# Designing a nanobody against a CYTH domain-containing protein

The target is a CYTH domain-containing protein from Bacteroidota, possibly a single domain of it.

Target sequence: METREIRWFSTEPFNKIETTFNRLFAGSIIEEPERLDTYLYTSCNEVNIKIRDGQLDIKKRTSEPKSRIKIGSNGGYAEKWIKWSIDNPLHVRPSEHWYEVRKQRKLVFLDEHNKIMSYKEDDSKPIGLQIELTNLCVDEKTFHSIALEWTSKEYNQNDEILENLLKDSELKLLQSMGYPEYLSTIVNKPLALLEF

Starting nanobody, numbered sequentially along the chain: EVQLQASGGGFVQPGGSLRLSCAASGATDNAKLAGWFRQAPGKEREFVSAINLIFPGLHYYADSVKGRFTISRDNSKNTVYLQMNSLRAEDTATYYCAWKALLDDLGDYTYWGQGTQVTVSS

Computed backbone of the complex, before any changes:
Amino acid sequence: METREIRWFSTEPFNKIETTFNRLFAGSIIEEPERLDTYLYTSCNEVNIKIRDGQLDIKKRTSEPKSRIKIGSNGGYAEKWIKWSIDNPLHVRPSEHWYEVRKQRKLVFLDEHNKIMSYKEDDSKPIGLQIELTNLCVDEKTFHSIALEWTSKEYNQNDEILENLLKDSELKLLQSMGYPEYLSTIVNKPLALLEF
Amino acid sequence: EVQLQASGGGFVQPGGSLRLSCAASGATDNAKLAGWFRQAPGKEREFVSAINLIFPGLHYYADSVKGRFTISRDNSKNTVYLQMNSLRAEDTATYYCAWKALLDDLGDYTYWGQGTQVTVSS
């Protein structure tokens, strides 16, 4: 499955965006229970490997790194990813190469025309846009993320609903990265710091 | 382009304290990481401490300085400090500040300051 994604991370809550998200999408927000994703640290920003309850997910970035785009009044780095999922026979315990990320997500799904849509558990993943607000805990530290993920071939990043959501936002360009880069930025690996 | 000015070095007795400053000027908005390295004569440069400029609550220390040195940043985000306490003779070195920034067409690039001398001796 191929996606186009823009993701931002912060140590501070995205309070203005969250307030607008709750207002714009009231009644359509899916609040997931806390879950645990375990990521393999590879020092490679093009490969994202994680394990989640008997499933191994492998994602490969297929776009150029740091593809800068404008979205609303903000900048972000857009990434294209191809994902494979494998029923996981592996039993992996946390170690210096595997990092636990506890996540609590709020999701909304929009169709190809950026209209709010219902998502049912038994349905295939919808074609359109997923908007995700996530509280993260890594090594007992709290982070926050916002992600836009398109599964459609066509996307409209200049649509009024996205501009309204991200207007006057707390987003900074340097906060925009994928999970592999995020993890390499926040975990204390001596070699990564020595390559300063 | 970023220009770095390191200051605050000097002569101090063992057990004493010094505070180093690294003032950055120029295009500092793309900075990801700031920190300190040191080099004694005849030795290779070694990492001392760093502060994450994207995620400001994240600080890094070499094992040899943990508990004695503290890195911090001012509210303007243009100056990074290294508070050095309980100084030892082995801390004697030239201390260099460094800023790692993202350049759109070059990727990550590191700017280096000129260095400031720290001498710990009785």

All structures and changes in binding here are computed, not measured.

## The CDR loops and the target's helices

Problem: What do the nanobody mutations A31Y, N52H and K100R do together?

Solution: Predicted affinity is far lower, and the variant cannot be placed reliably. Ala31 (CDR1) and Lys100 (CDR3) only graze the target, while Asn52 (CDR2) hydrogen-bonds to the backbone of target Thr185. Larger side chains may crowd these sites.

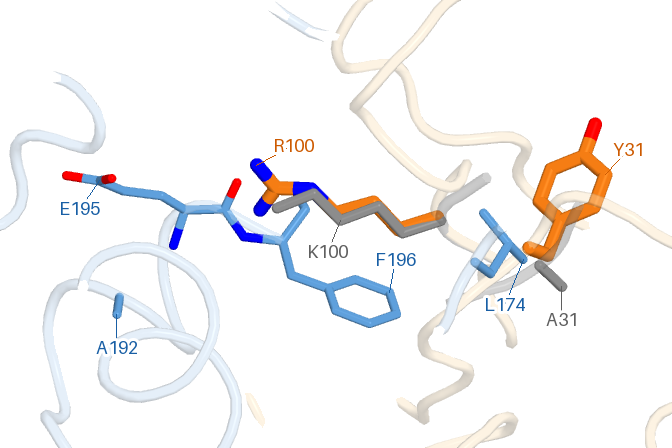
K100R and A31Y, laid onto the earlier pose near target Leu174, Glu195 and Phe196, with old side chains gray, new ones orange and target residues blue. These views use one predicted model apiece and draw its polar contacts as dashes; the description keeps to bonds found in a majority of the models.

Problem: How does the starting design respond to I54F, G57D and T110I?

Solution: The modelled interaction gets much weaker, with no trustworthy pose. Ile54 (CDR2) normally rests against target Leu174, Gln175 and Met177, where a rigid ring may fit poorly. Thr110 (CDR3), which meets target Phe196, and Gly57, which has no steady contact, also change, so blame cannot be assigned.

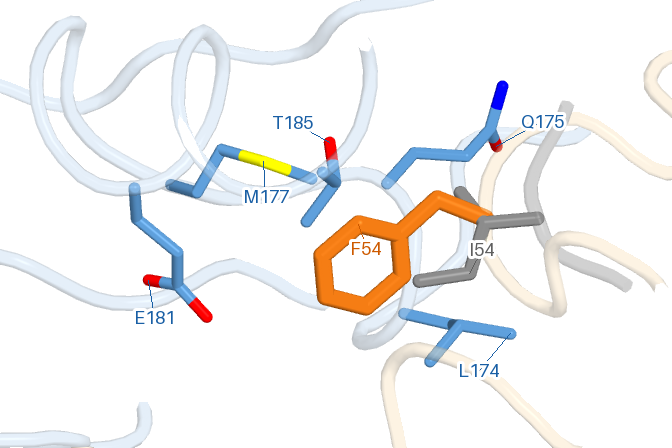
I54F beside target Leu174, Gln175 and Met177.

Problem: What follows from pairing F55Q in CDR2 with L106D in CDR3?

Solution: Predicted affinity is much lower, and no dependable complex emerges. The starting Phe55 lies among target Phe9, Ser10, Thr11, Phe143, Met177, Tyr182, Thr185 and Ile186, while Leu106 has no steady partner. Losing the ring's nonpolar surface may be costly in this setting.

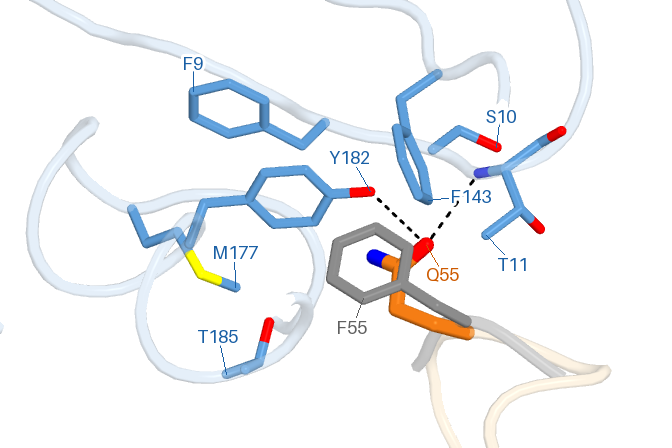
F55Q among target Phe9, Thr11, Phe143 and Tyr182.

Problem: And if F55Q is paired with L102M?

Solution: Again the modelled interaction is far weaker and the pose uncertain. Besides replacing the ring, this variant alters CDR3's Leu102, which touches target Lys66, Tyr77 and Leu174. F55Q is common to both variants, but neither tests it alone.

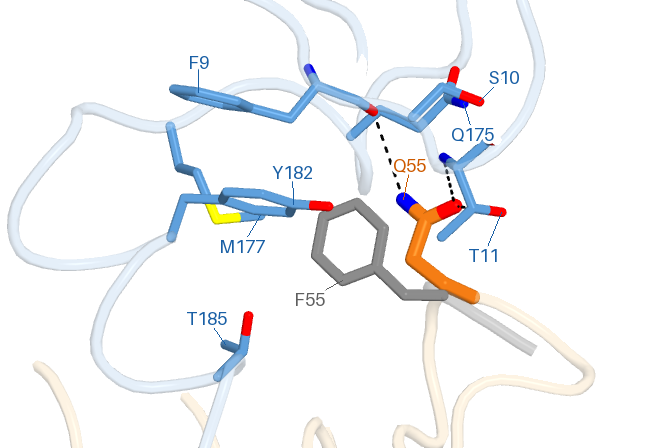
F55Q near target Phe9, Ser10, Thr11 and Tyr182.

Problem: What is the effect of A50E with L102Y?

Solution: Predicted affinity is far lower, without a credible pose. Ala50 (CDR2) brushes target Phe196, so glutamate may put a charge against a nonpolar ring. Tyrosine may also be too bulky for Leu102's place beside target Lys66, Tyr77 and Leu174.

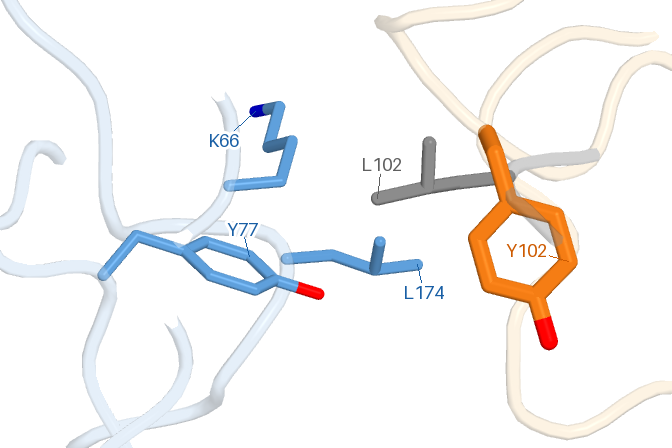
L102Y, laid onto the earlier pose, with target Lys66, Tyr77 and Leu174.

Problem: How does a variant with G35A, L58Q and T110L fare?

Solution: The modelled interaction gets weaker. In CDR2, Gln58 gains a hydrogen bond to target Lys141 and stays against Phe143, but loses leucine's contact with Ile186. Leu110 still meets target Phe196, while Ala35 (CDR1) loses glycine's faint contact with it. The nanobody's Tyr60 gains a hydrogen bond to the backbone of target Ile186, but its Lys32 nears target Lys66. Repulsion and lost packing may outweigh the new bonds.

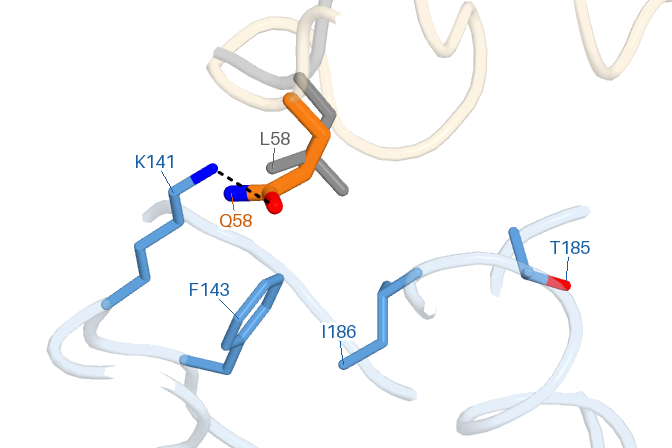
L58Q with target Lys141, Phe143 and Ile186.

Problem: What happens with A31D, I54K and D104N?

Solution: Predicted affinity is much lower, and the placement is unreliable. Ala31 and Ile54 both lie by target Leu174, and charges there plausibly suit its nonpolar side chain poorly. Asp104 (CDR3) has no steady contact to lose.

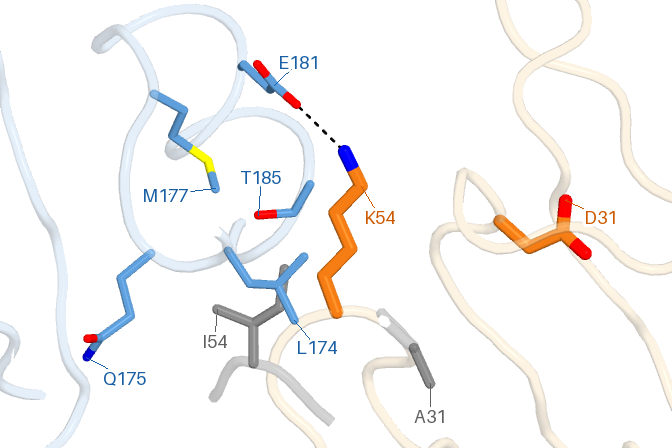
I54K and A31D near target Leu174, Gln175 and Met177.

## Around the target's Phe9 to Glu12

Problem: What does the starting design make of I54V with F55Q?

Solution: The modelled interaction gets stronger, and this variant becomes the running best. Val54 keeps target Leu174 and Gln175 but lets go of Met177. Gln55 hydrogen-bonds to target Tyr182 and to the backbone of Phe9 and Thr11. The nanobody's Pro56 gains a backbone hydrogen bond to target Thr11, which Leu58 now touches too. Lys32's salt bridge to target Glu181, Asn52's bond to target Thr185 and Leu58's contact with target Lys141 are lost.

Since F55Q fares badly alongside Ile54, the smaller valine may let the loop settle where glutamine can satisfy its amide.

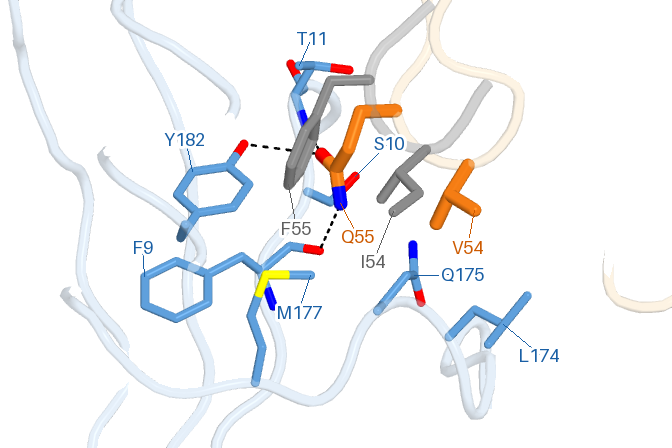
F55Q and I54V with target Phe9, Thr11, Leu174, Gln175 and Tyr182.

Problem: How do D29N and L33P, both in CDR1, affect the running best?

Solution: Predicted affinity is far lower, and no convincing pose forms. Asp29 and Leu33 only skim target Leu174 and Phe196, respectively, so the contacts explain little. Proline may distort the loop.

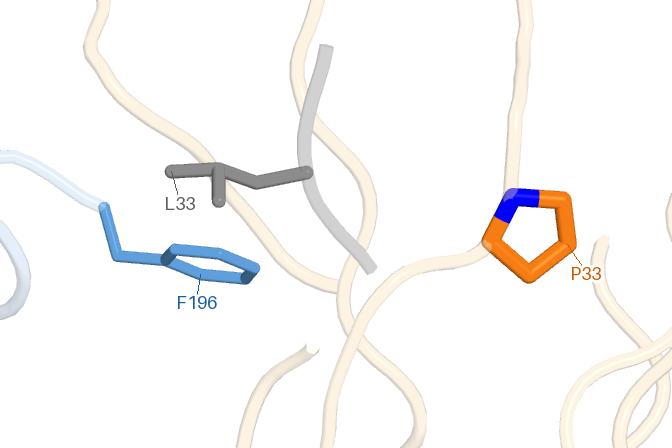
L33P, laid onto the earlier pose, near target Phe196.

Problem: What comes of Q55F together with P56E?

Solution: The modelled interaction gets weaker. The pose shifts, and Phe55 regains its original contacts, as do Lys32 with target Glu181 and Asn52 with target Thr185. However, glutamine's hydrogen bonds vanish, and Glu56 lacks proline's backbone bond to target Thr11. The nanobody's Tyr60 also leaves target Leu193. With Val54 present, the polar network seems worth more than the ring, although P56E may share the blame.

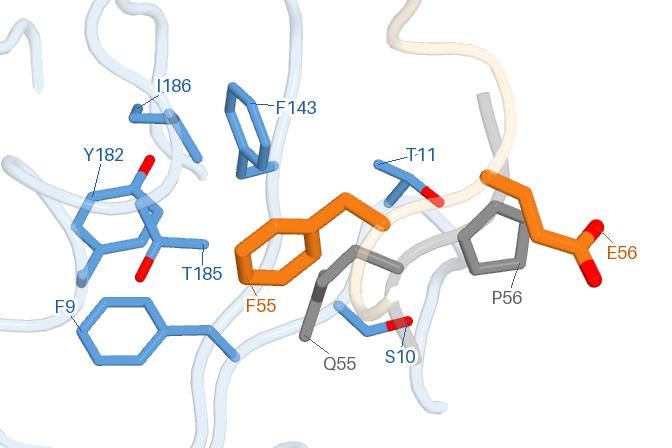
Q55F and P56E near target Phe9, Thr11, Phe143 and Tyr182.

## The target's Lys66, Arg68 and neighbouring surfaces

Problem: What do L106D and G107S in CDR3 do to the running best?

Solution: Predicted affinity is higher, so both mutations are carried forward. Where leucine had no steady contact, Asp106 forms a salt bridge with target Arg68, hydrogen-bonds to Tyr77 and lies against Lys66. Ser107, like the glycine before it, has no lasting partner, and the nanobody's Lys32 nears target Lys66.

An acid suiting this basic patch is the likely explanation, though serine may help shape the loop. The earlier variant with L106D lacked both Val54 and Ser107, so context appears to matter.

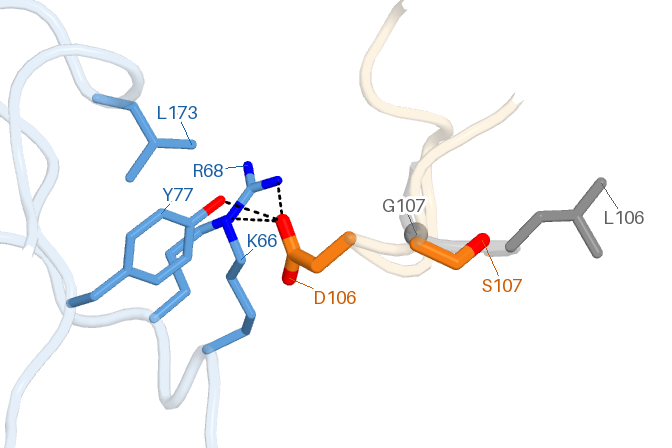
L106D and G107S with target Lys66, Arg68 and Tyr77, with the old binder laid onto the new pose.

Problem: What is the result of K32V, Q55E and T110V?

Solution: The modelled interaction gets much weaker, leaving the pose in doubt. Valine removes Lys32's positive charge near target Lys66, and Thr110 has no steady contact here. Q55E is the likeliest suspect, because a charged glutamate cannot donate hydrogen bonds to the target's backbone as glutamine can.

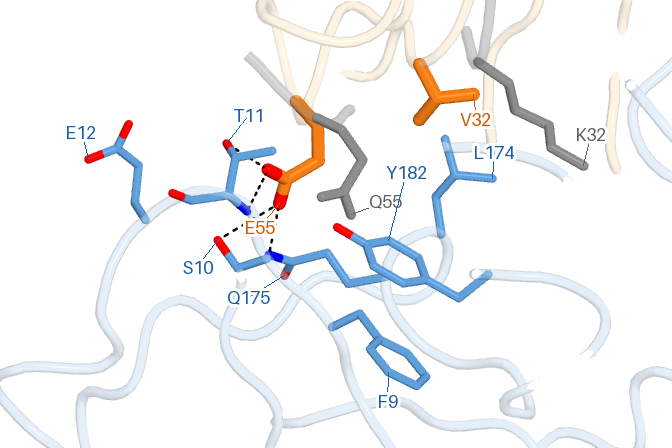
Q55E and K32V near target Phe9, Thr11, Leu174 and Tyr182.

Problem: How does the running best take L33Y and G35S in CDR1?

Solution: Predicted affinity is about the same, and neither mutation is kept. Tyr33 trades leucine's packing against target Leu193 for glancing contact with Leu193 and Thr185, while Ser35 just reaches target Phe196. Neither appears to add a firm interaction.

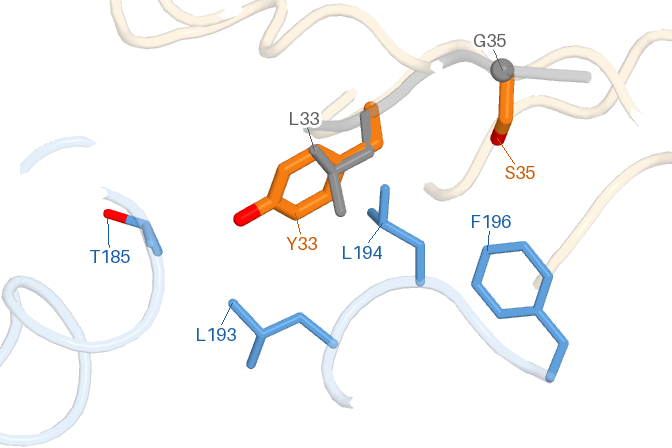
L33Y and G35S near target Thr185, Leu193 and Phe196.

Problem: What about A31L, K100L and D106E?

Solution: Predicted affinity is far lower, with no reliable placement. Ala31 and Lys100 only graze target Leu174 and Glu195, respectively. Glutamate keeps Asp106's charge, but its extra length may spoil the fit to target Arg68 and Tyr77. Either new leucine could also be responsible.

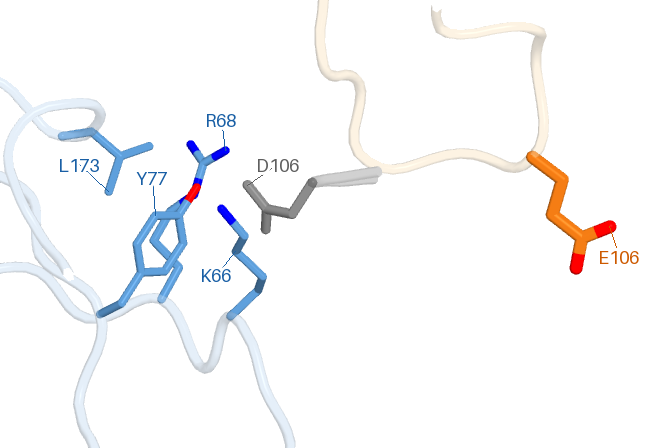
D106E, laid onto the earlier pose, with target Lys66, Arg68 and Tyr77.

Problem: What changes with P56A in CDR2 plus L102M and Y109K in CDR3?

Solution: The modelled interaction gets stronger, and all three mutations are kept. Ala56 retains the backbone hydrogen bond to target Thr11 but loses proline's contact with Glu12. Met102 touches target Leu174 as leucine did, and neither residue at 109 has a steady partner. These contacts do not explain the gain.

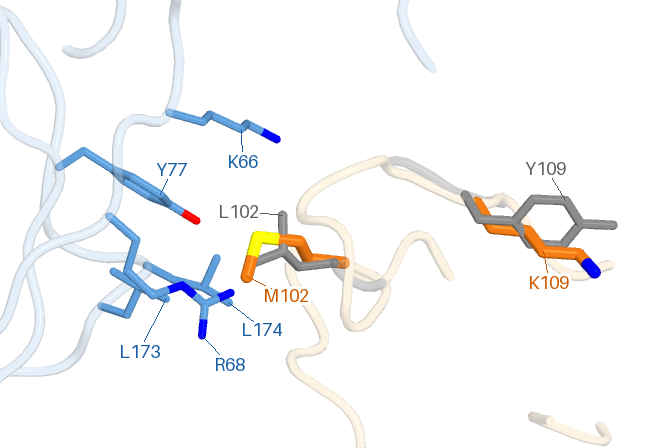
L102M and Y109K, with target Lys66, Tyr77 and Leu174.

## The whole interface

The best design overall carries I54V, F55Q, P56A, L102M, L106D, G107S and Y109K. Its predicted affinity is far higher than the starting design's, and its interface is modelled with confidence.

Final sequence: EVQLQASGGGFVQPGGSLRLSCAASGATDNAKLAGWFRQAPGKEREFVSAINLVQAGLHYYADSVKGRFTISRDNSKNTVYLQMNSLRAEDTATYYCAWKAMLDDDSDKTYWGQGTQVTVSS

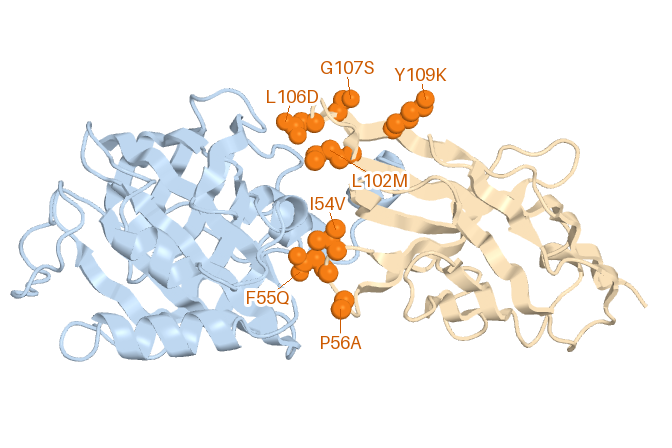
The final complex, with the target pale blue, the nanobody pale orange and side chains that differ from the start as orange spheres.

The predictions favor a glutamine at nanobody position 55, bonding to target Tyr182 and the backbone of Phe9 and Thr11. It is favored alongside a small, nonpolar valine at 54 and a residue at 56 that keeps the backbone bond to target Thr11. They also favor a short acid at 106 facing target Arg68 and Tyr77. In the final model, the nanobody's Asp108 adds a salt bridge to target Lys66.

Nonpolar contacts carry much of the rest. The nanobody's Val54 and Met102 cover target Leu174, its Phe47 and Tyr60 meet target Leu193, and its Leu33, Phe37, Ala50 and Ala98 help enclose target Phe196.

The predictions disfavor variants with bulk at nanobody position 31, a ring or charge at 54, proline at 33, tyrosine at 102, or glutamate at 50, 55 or 106. Each was tried alongside other mutations, so these cautions remain inferences.